# Reading a minibinder's interface with DNA polymerase III subunit epsilon

Our starting design is a 66-residue minibinder with two helices, set against DNA polymerase III subunit epsilon from Paenibacillus.

Target: MVDDDKIGSSGWLQRLRAKAGWMEKSSLKQRAQPPRQERSQSVYRSSHLHSEGARQAYERSIAKEKGKAQQGKNRSDLLDIPLNELPVVVIDLETTGFEPYADEIISIGARKITGISWEPEESSVMYELLNPGMQIPAHIEYLTGISNDDVAHAPDVGAGLSRFIGFVDNRLIIAHASGHDKAFLRNALWRYHRHTWRYRMLDTMLVARWLYPEQKELDLDTLAQMHHIEIERRHHALHDAKATGELWILFVEKAMKRRVTTLREMYMYLSRY

Starting binder: DDDDDDDDSDFWRRRRRYMRRFLIESERDTLEEALEILGEDSDDDDGDDDELEEFIEEVLEKLKEL

Predicted starting complex, target first:
Amino acid sequence: MVDDDKIGSSGWLQRLRAKAGWMEKSSLKQRAQPPRQERSQSVYRSSHLHSEGARQAYERSIAKEKGKAQQGKNRSDLLDIPLNELPVVVIDLETTGFEPYADEIISIGARKITGISWEPEESSVMYELLNPGMQIPAHIEYLTGISNDDVAHAPDVGAGLSRFIGFVDNRLIIAHASGHDKAFLRNALWRYHRHTWRYRMLDTMLVARWLYPEQKELDLDTLAQMHHIEIERRHHALHDAKATGELWILFVEKAMKRRVTTLREMYMYLSRY
Amino acid sequence: DDDDDDDDSDFWRRRRRYMRRFLIESERDTLEEALEILGEDSDDDDGDDDELEEFIEEVLEKLKEL
């Protein structure tokens, strides 16, 4: 690992470009190999008109989404924390179906990890059953083991989300297939609390895809089996979150062996692979 | 009708389709986060790092393809 305080150049960018040429054995480059304009012109200007217009359009779109992220707490605070000290919360949700605008959250499982260690306190674990205000379809009752009777007297979704907000605090959120969890949480947080999504989130499927590029199946069961992680009850939010957290700890250890030591670096590698 | 009962047998097919959609959203989120980070580095840079501009372009092209 080369220090990021190298002269005038971003250390993570140099490491990322070095990795693009070969597997995980990076070597640092001092600076751009060809000087100057010819290289920039040959790559950049050959698609100048289209690339520039596309870049401007996407930069406007990104500025819009950045406004949402800038309202989030602790954005820069997490990026440069070493992975082996990074405070995270691993989560899993159970829902009445697959459509965030038509379906509801019925269970939240969440557990705190700092670095590569589970936090030991009872308060570091959250498990909620929630009343969705609608019937749970029979397929979902069968799949999750959560009946309509189980949630009839549970707190409503808004109350559970209030506790979730406090539980997550300023931590990175980890989930397996996190697009599902994000879609439901973002929609529900806005509906119940007008709470704008401001969390950083990382998908253990994407991390696995980076770490195991030849692995075709990245579902939780397959990855857990590969690593001899037992899941006591699949489709139980707390048990699935625990398995995801065990994967995350292993992935942090593997990332660090590859000289990926911060969340910033992790995002750069995931964006490339 | 019998088609309603067949929805039970198609549950896993629908789930797989939604999981693929959610993976694409995770990829989009990751690329957007990377662009935010790169934008912050561009503001702090010396302004002559062609590697940063090239990486930004690569991320933008991937995001456009999603």

Every structure and change in binding here is computed, and none is measured.

The binder's first helix lies along the target. Near one end, its F11 rests against target F98, H139, I140 and L143. Midway, its S26 hydrogen-bonds to target S178 and D203, and farther on its I37 nestles among target L79, R264, Y267 and M268. The second helix reaches target R272.

Each mutant is compared with the parent sequence, the best design so far. Residues belong to the binder unless marked as the target's.

## 1. F11->M/L35->M/L60->V

F11 fills the patch around target F98, while L35 and L60 make no lasting contact. Do these swaps improve or worsen predicted binding? They worsen it greatly.

No reliable pose emerges. Flexible methionine may be a poor substitute for a flat ring, though the other swaps could contribute.

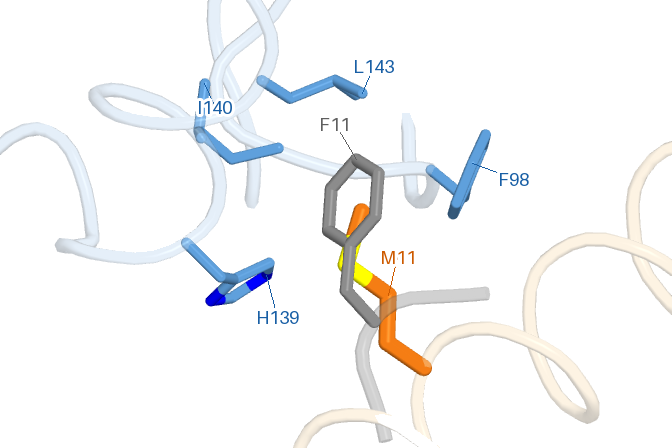
F11->M beside target F98, H139, I140 and L143, with the old side chain gray, the new one orange and target residues blue. In every panel, a dashed line is a polar contact in that particular model; the description keeps to bonds found in a majority of the models.

## 2. D46->L/E51->D/K62->E

D46 is a free loop residue, E51 pairs with target R17, and K62 hydrogen-bonds to the backbone of target S271 and R272. Would the mutant be expected to bind any differently? Yes, more weakly.

The pose shifts, and E62 pairs with target K19 instead. D51, perhaps too short, loses target R17, and D41 loses target R264. The new pairings apparently fail to compensate.

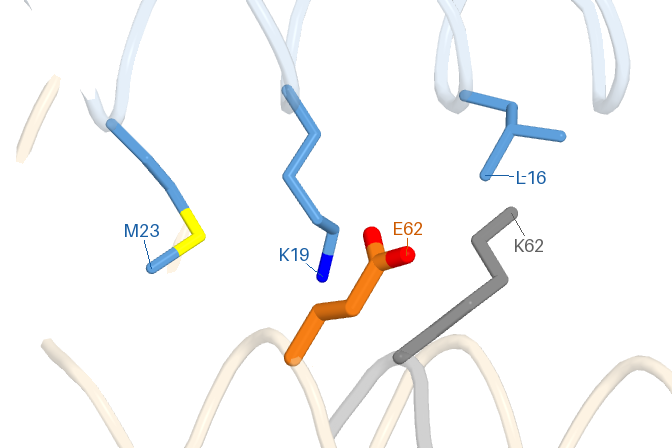
K62->E near target L16, K19 and M23, with the old binder overlaid on the new pose.

## 3. D7->S/D29->Y/E58->D

D7 grazes target H139, while D29 and E58 form salt bridges with target K182 and R272, respectively. How does this mutant fare in the prediction? Far worse.

It finds no dependable placement. Removing one acid and shortening another plausibly disrupts both bridges.

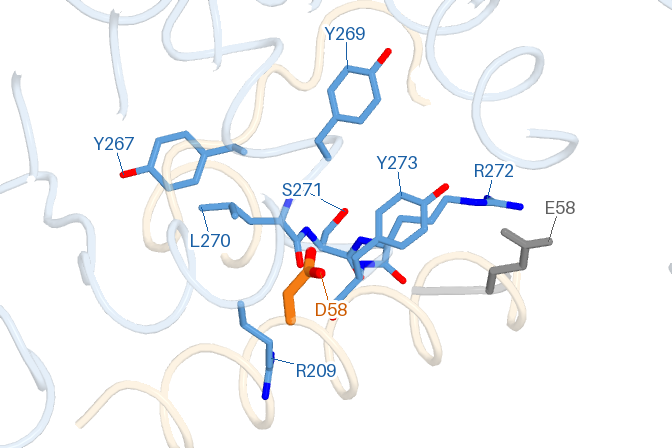
E58->D near target R209, S271 and R272, with the mutant overlaid on the earlier pose.

## 4. D7->S/E27->Q/L63->M

D7 brushes target H139, E27 lies against target L206 and pairs with target R209, and L63 has no regular partner. Is the mutant likely to be stickier? No, predicted binding is about unchanged.

Q27 only skims those residues, while L23 picks up target M205, so that salt bridge seems dispensable. D7->S is tolerated here, which points to the other swaps in mutant 3.

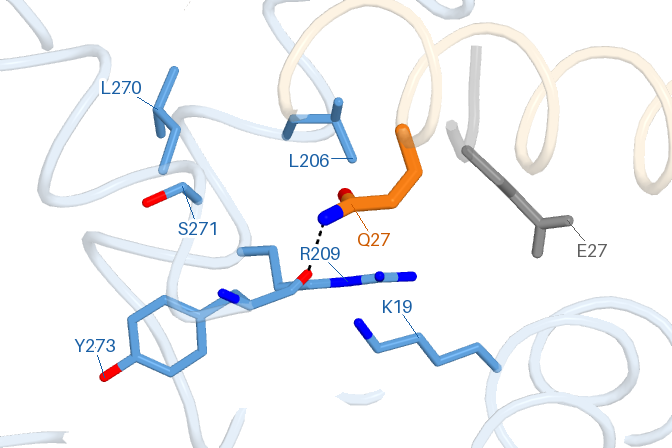
E27->Q beside target L206, R209 and S271.

## 5. S26->D/I37->V

S26 hydrogen-bonds to target S178, G179 and D203, and I37 sits against target Y267 and M268. What happens to predicted binding? It is severely impaired.

The model cannot settle on a pose. Aspartate would put a negative charge beside target D203, and valine offers less hydrophobic surface. Either could be responsible.

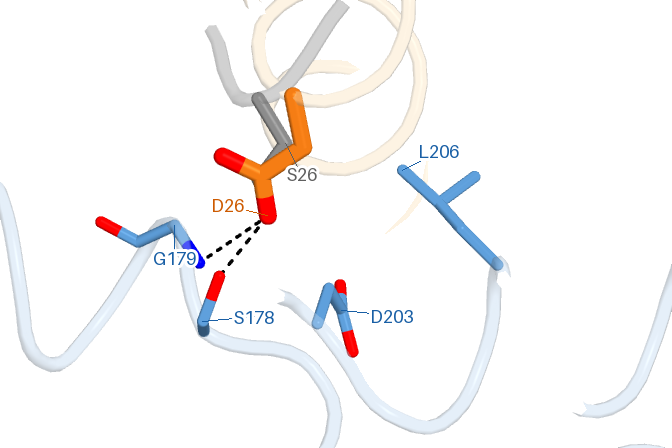
S26->D among target S178, G179, D203 and L206.

## 6. D5->P/Y18->M/L60->E

Y18 leans on target F98 and hydrogen-bonds to target E99, while D5 and L60 lack steady partners. Do the swaps help or hurt predicted binding? They help, and this becomes the parent sequence.

M18 keeps target F98 without the hydrogen bond, and T30 gains target Y267. Methionine may fit more easily, but P5 and E60 could also matter despite making no lasting contact.

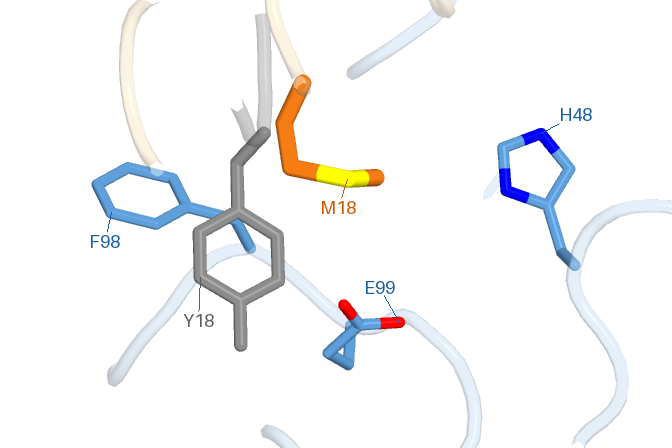
Y18->M near target H48, F98 and E99.

## 7. F11->I/E27->R/E33->W

F11 occupies its patch, E27 pairs with target R209, and E33 bridges to target R75 and R200. Should we expect any difference in binding? Yes, it is predicted to be much weaker.

I11 retains only target H139. R27 turns to target Y273, and W33 lies against target R200 and Y267 without the salt bridges. Lost packing and lost charge pairing probably add up.

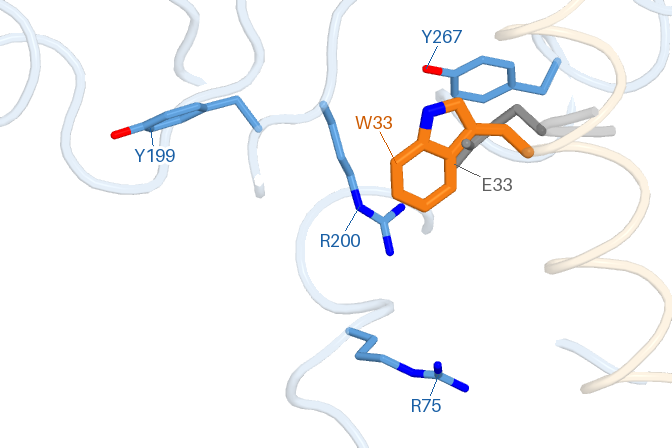
E33->W near target R75, Y199, R200 and Y267.

## 8. G39->E/S42->L

Both residues sit late in the first helix, without steady target contacts. How does the modelled mutant compare? It fares better, and both swaps carry forward.

Neither new side chain engages the target, although D8 now rests against target H139. The contacts explain little. Glutamate and leucine favor helices more than glycine and serine do, so a steadier helix is one possibility.

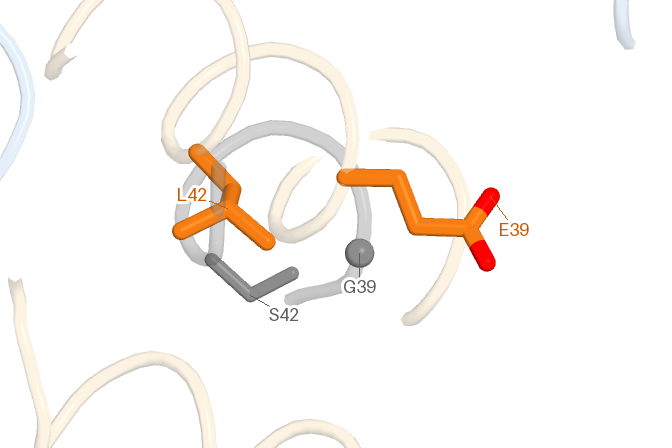
S42->L and G39->E, with no target residue close enough to draw.

## 9. L23->Y/D49->P/F55->H

L23 touches target M205, D49 hydrogen-bonds to target S10, and F55 contacts target L13, W22, M268 and R272. Is a stickier binder likely? Yes, the prediction is for stronger binding, and this becomes the parent sequence.

Y23 spans target M205 and L206 and hydrogen-bonds to target R209. H55 keeps target M268 and R272 and adds a hydrogen bond to target S271, while P49 loses its contact. Rings with polar groups may suit these mixed surfaces, though no swap is tested alone.

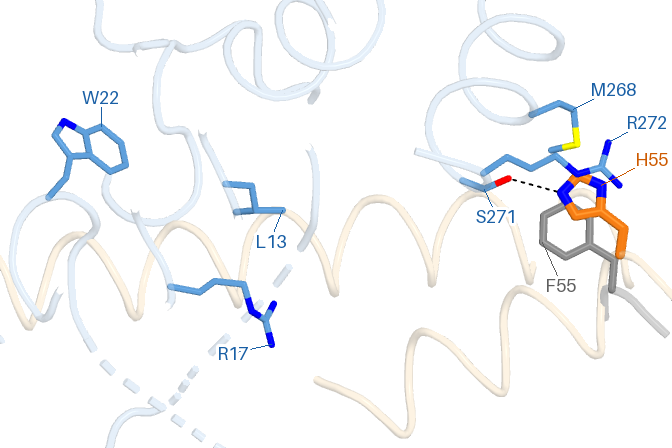
F55->H near target W22, M268, S271 and R272.

## 10. E27->D/E33->Y/E36->D

E27 pairs with target R209, E33 pairs with target R200 and touches target Y267, and E36 is unengaged. What is the predicted effect on binding? A large loss.

No convincing pose remains. As in mutant 7, an aromatic replaces the acid facing target R200, which makes position 33 a suspect. The aspartates may also weaken the helix.

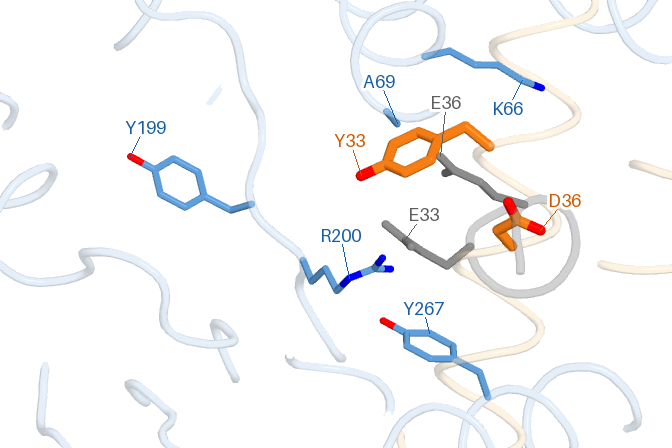
E33->Y and E36->D near target K66, R200 and Y267, with the mutant overlaid on the earlier pose.

## 11. M18->F/F22->R/H55->Q

M18 touches target F98 and E99, F22 nestles among target P100, G179, H180 and A183, and H55 holds target M268, S271 and R272. Does predicted binding improve or worsen? It worsens.

F18 keeps the same partners, but R22 retains only target H180, Q55 disengages, and E58 loses its salt bridge. The rings at 22 and 55 probably provide packing that flexible polar chains cannot.

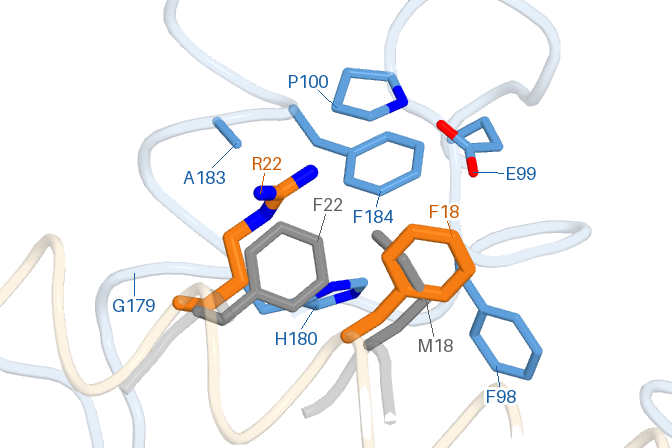
F22->R and M18->F near target F98, E99, P100, H180 and A183.

## 12. D7->H/R20->Q

D7 just reaches target H139, and R20 has no steady partner. Would the mutant bind differently in the model? No, essentially the same, so the parent sequence stays.

Neither new residue holds on to the target, suggesting that both positions are peripheral.

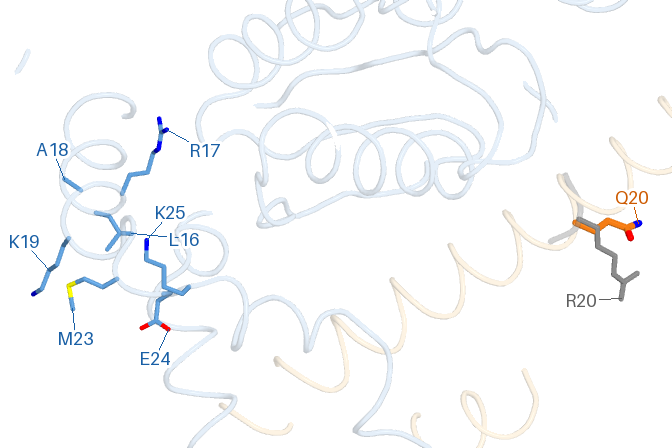
R20->Q near target K19, M23, E24 and K25.

## 13. R14->K/D41->E

R14 makes no lasting contact, and D41 pairs with target R264. How does this mutant do in the prediction? About equally well, and it is not kept.

K14 grazes target E99, and E41 preserves the bridge. Charge seems to matter more than length at position 41.

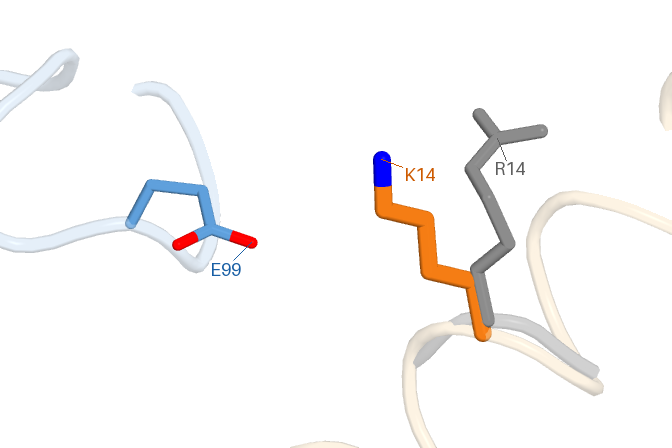
R14->K beside target E99.

## 14. F11->Y/R16->K/D43->A

F11 lies against target F98, H139 and I140, while R16 and D43 are unengaged. Is the binder likely to get stickier? No, predicted binding stays about level, and the parent sequence remains.

The pose is different, with Y11 touching only target F98 and K16 meeting target D4. An aromatic at 11 may be easier to accommodate than methionine or isoleucine, but the changed pose limits that inference.

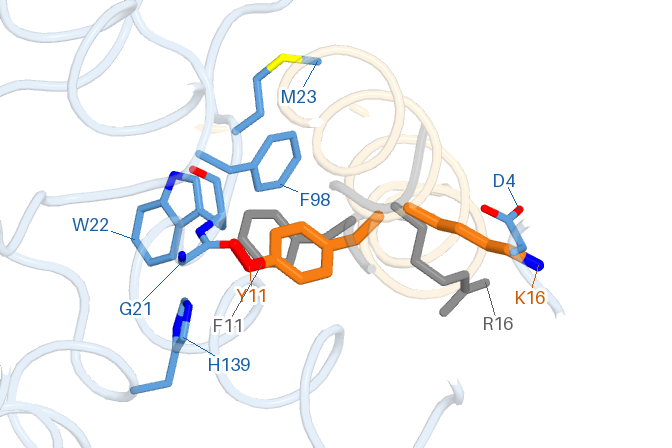
F11->Y and R16->K near target D4, F98 and H139, with the old binder overlaid on the new pose.

## 15. W12->Y/S26->L/H55->Y

W12 rests on target Y142 and L143, S26 hydrogen-bonds to target S178 and D203, and H55 contacts target M268, S271 and R272. What do the swaps do to predicted binding? They impair it.

In a different pose, Y12 moves to target L28, and L26 touches target D203 and L206 without hydrogen bonds. Y55 keeps its partners, so the first two swaps look the likelier causes.

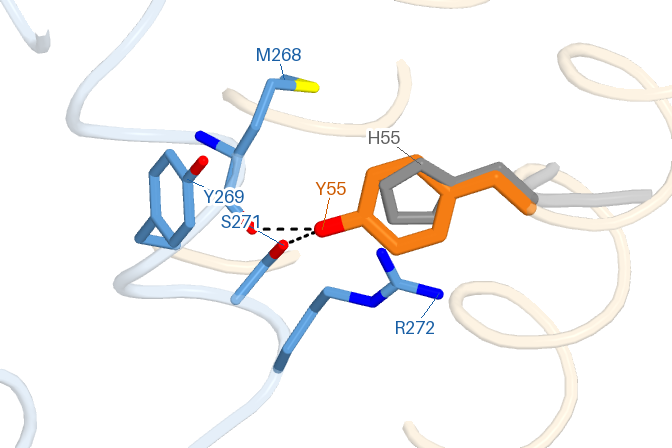
H55->Y near target M268, S271 and R272, with the old binder overlaid on the new pose.

## 16. R14->K/E53->I/E61->A

None of these residues touches the target consistently. Does predicted binding rise or fall? Neither; it looks neutral, and the parent sequence stays.

K14 forms a salt bridge with target E99, while I53 and A61 remain unengaged. An extra bridge at the edge apparently adds little.

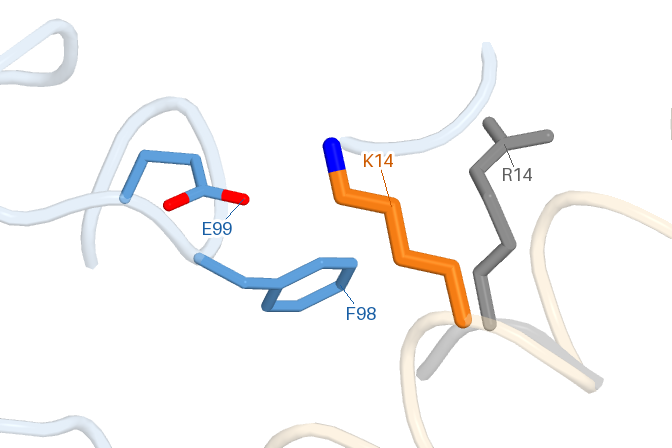
R14->K near target F98 and E99.

## What does this target want?

The best design is mutant 9, which also carries the swaps of mutants 6 and 8. It is predicted to bind far better than the start, with a confidently modelled interface.

Final binder: DDDDPDDDSDFWRRRRRMMRRFYIESERDTLEEALEILEEDLDDDDGDPDELEEHIEEVEEKLKEL

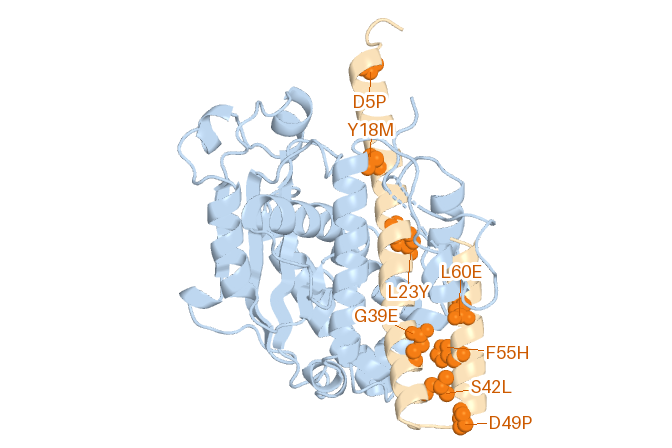
The final complex, with the target pale blue, the binder pale orange and side chains that differ from the start as orange spheres.

Because swaps came in groups, each position's role is an inference. The predictions favor aromatics at 11 and 22, against the target's F98 and H180 patches, with W12 on target L143 and I37 beside target Y267 and M268. They favor methionine at 18, a small hydrogen-bonding serine at 26, and rings that both pack and hydrogen-bond in Y23 and H55.

They also favor acids at 29, 33, 41 and 58, facing target K182, R200, R264 and R272, respectively, and helix-friendly residues at 39 and 42. Positions 7, 14 and 20 appear tolerant.

The predictions argue against nonaromatic residues at 11 or 22, an acidic or bulky residue at 26, and aromatics in place of the acids at 29 and 33.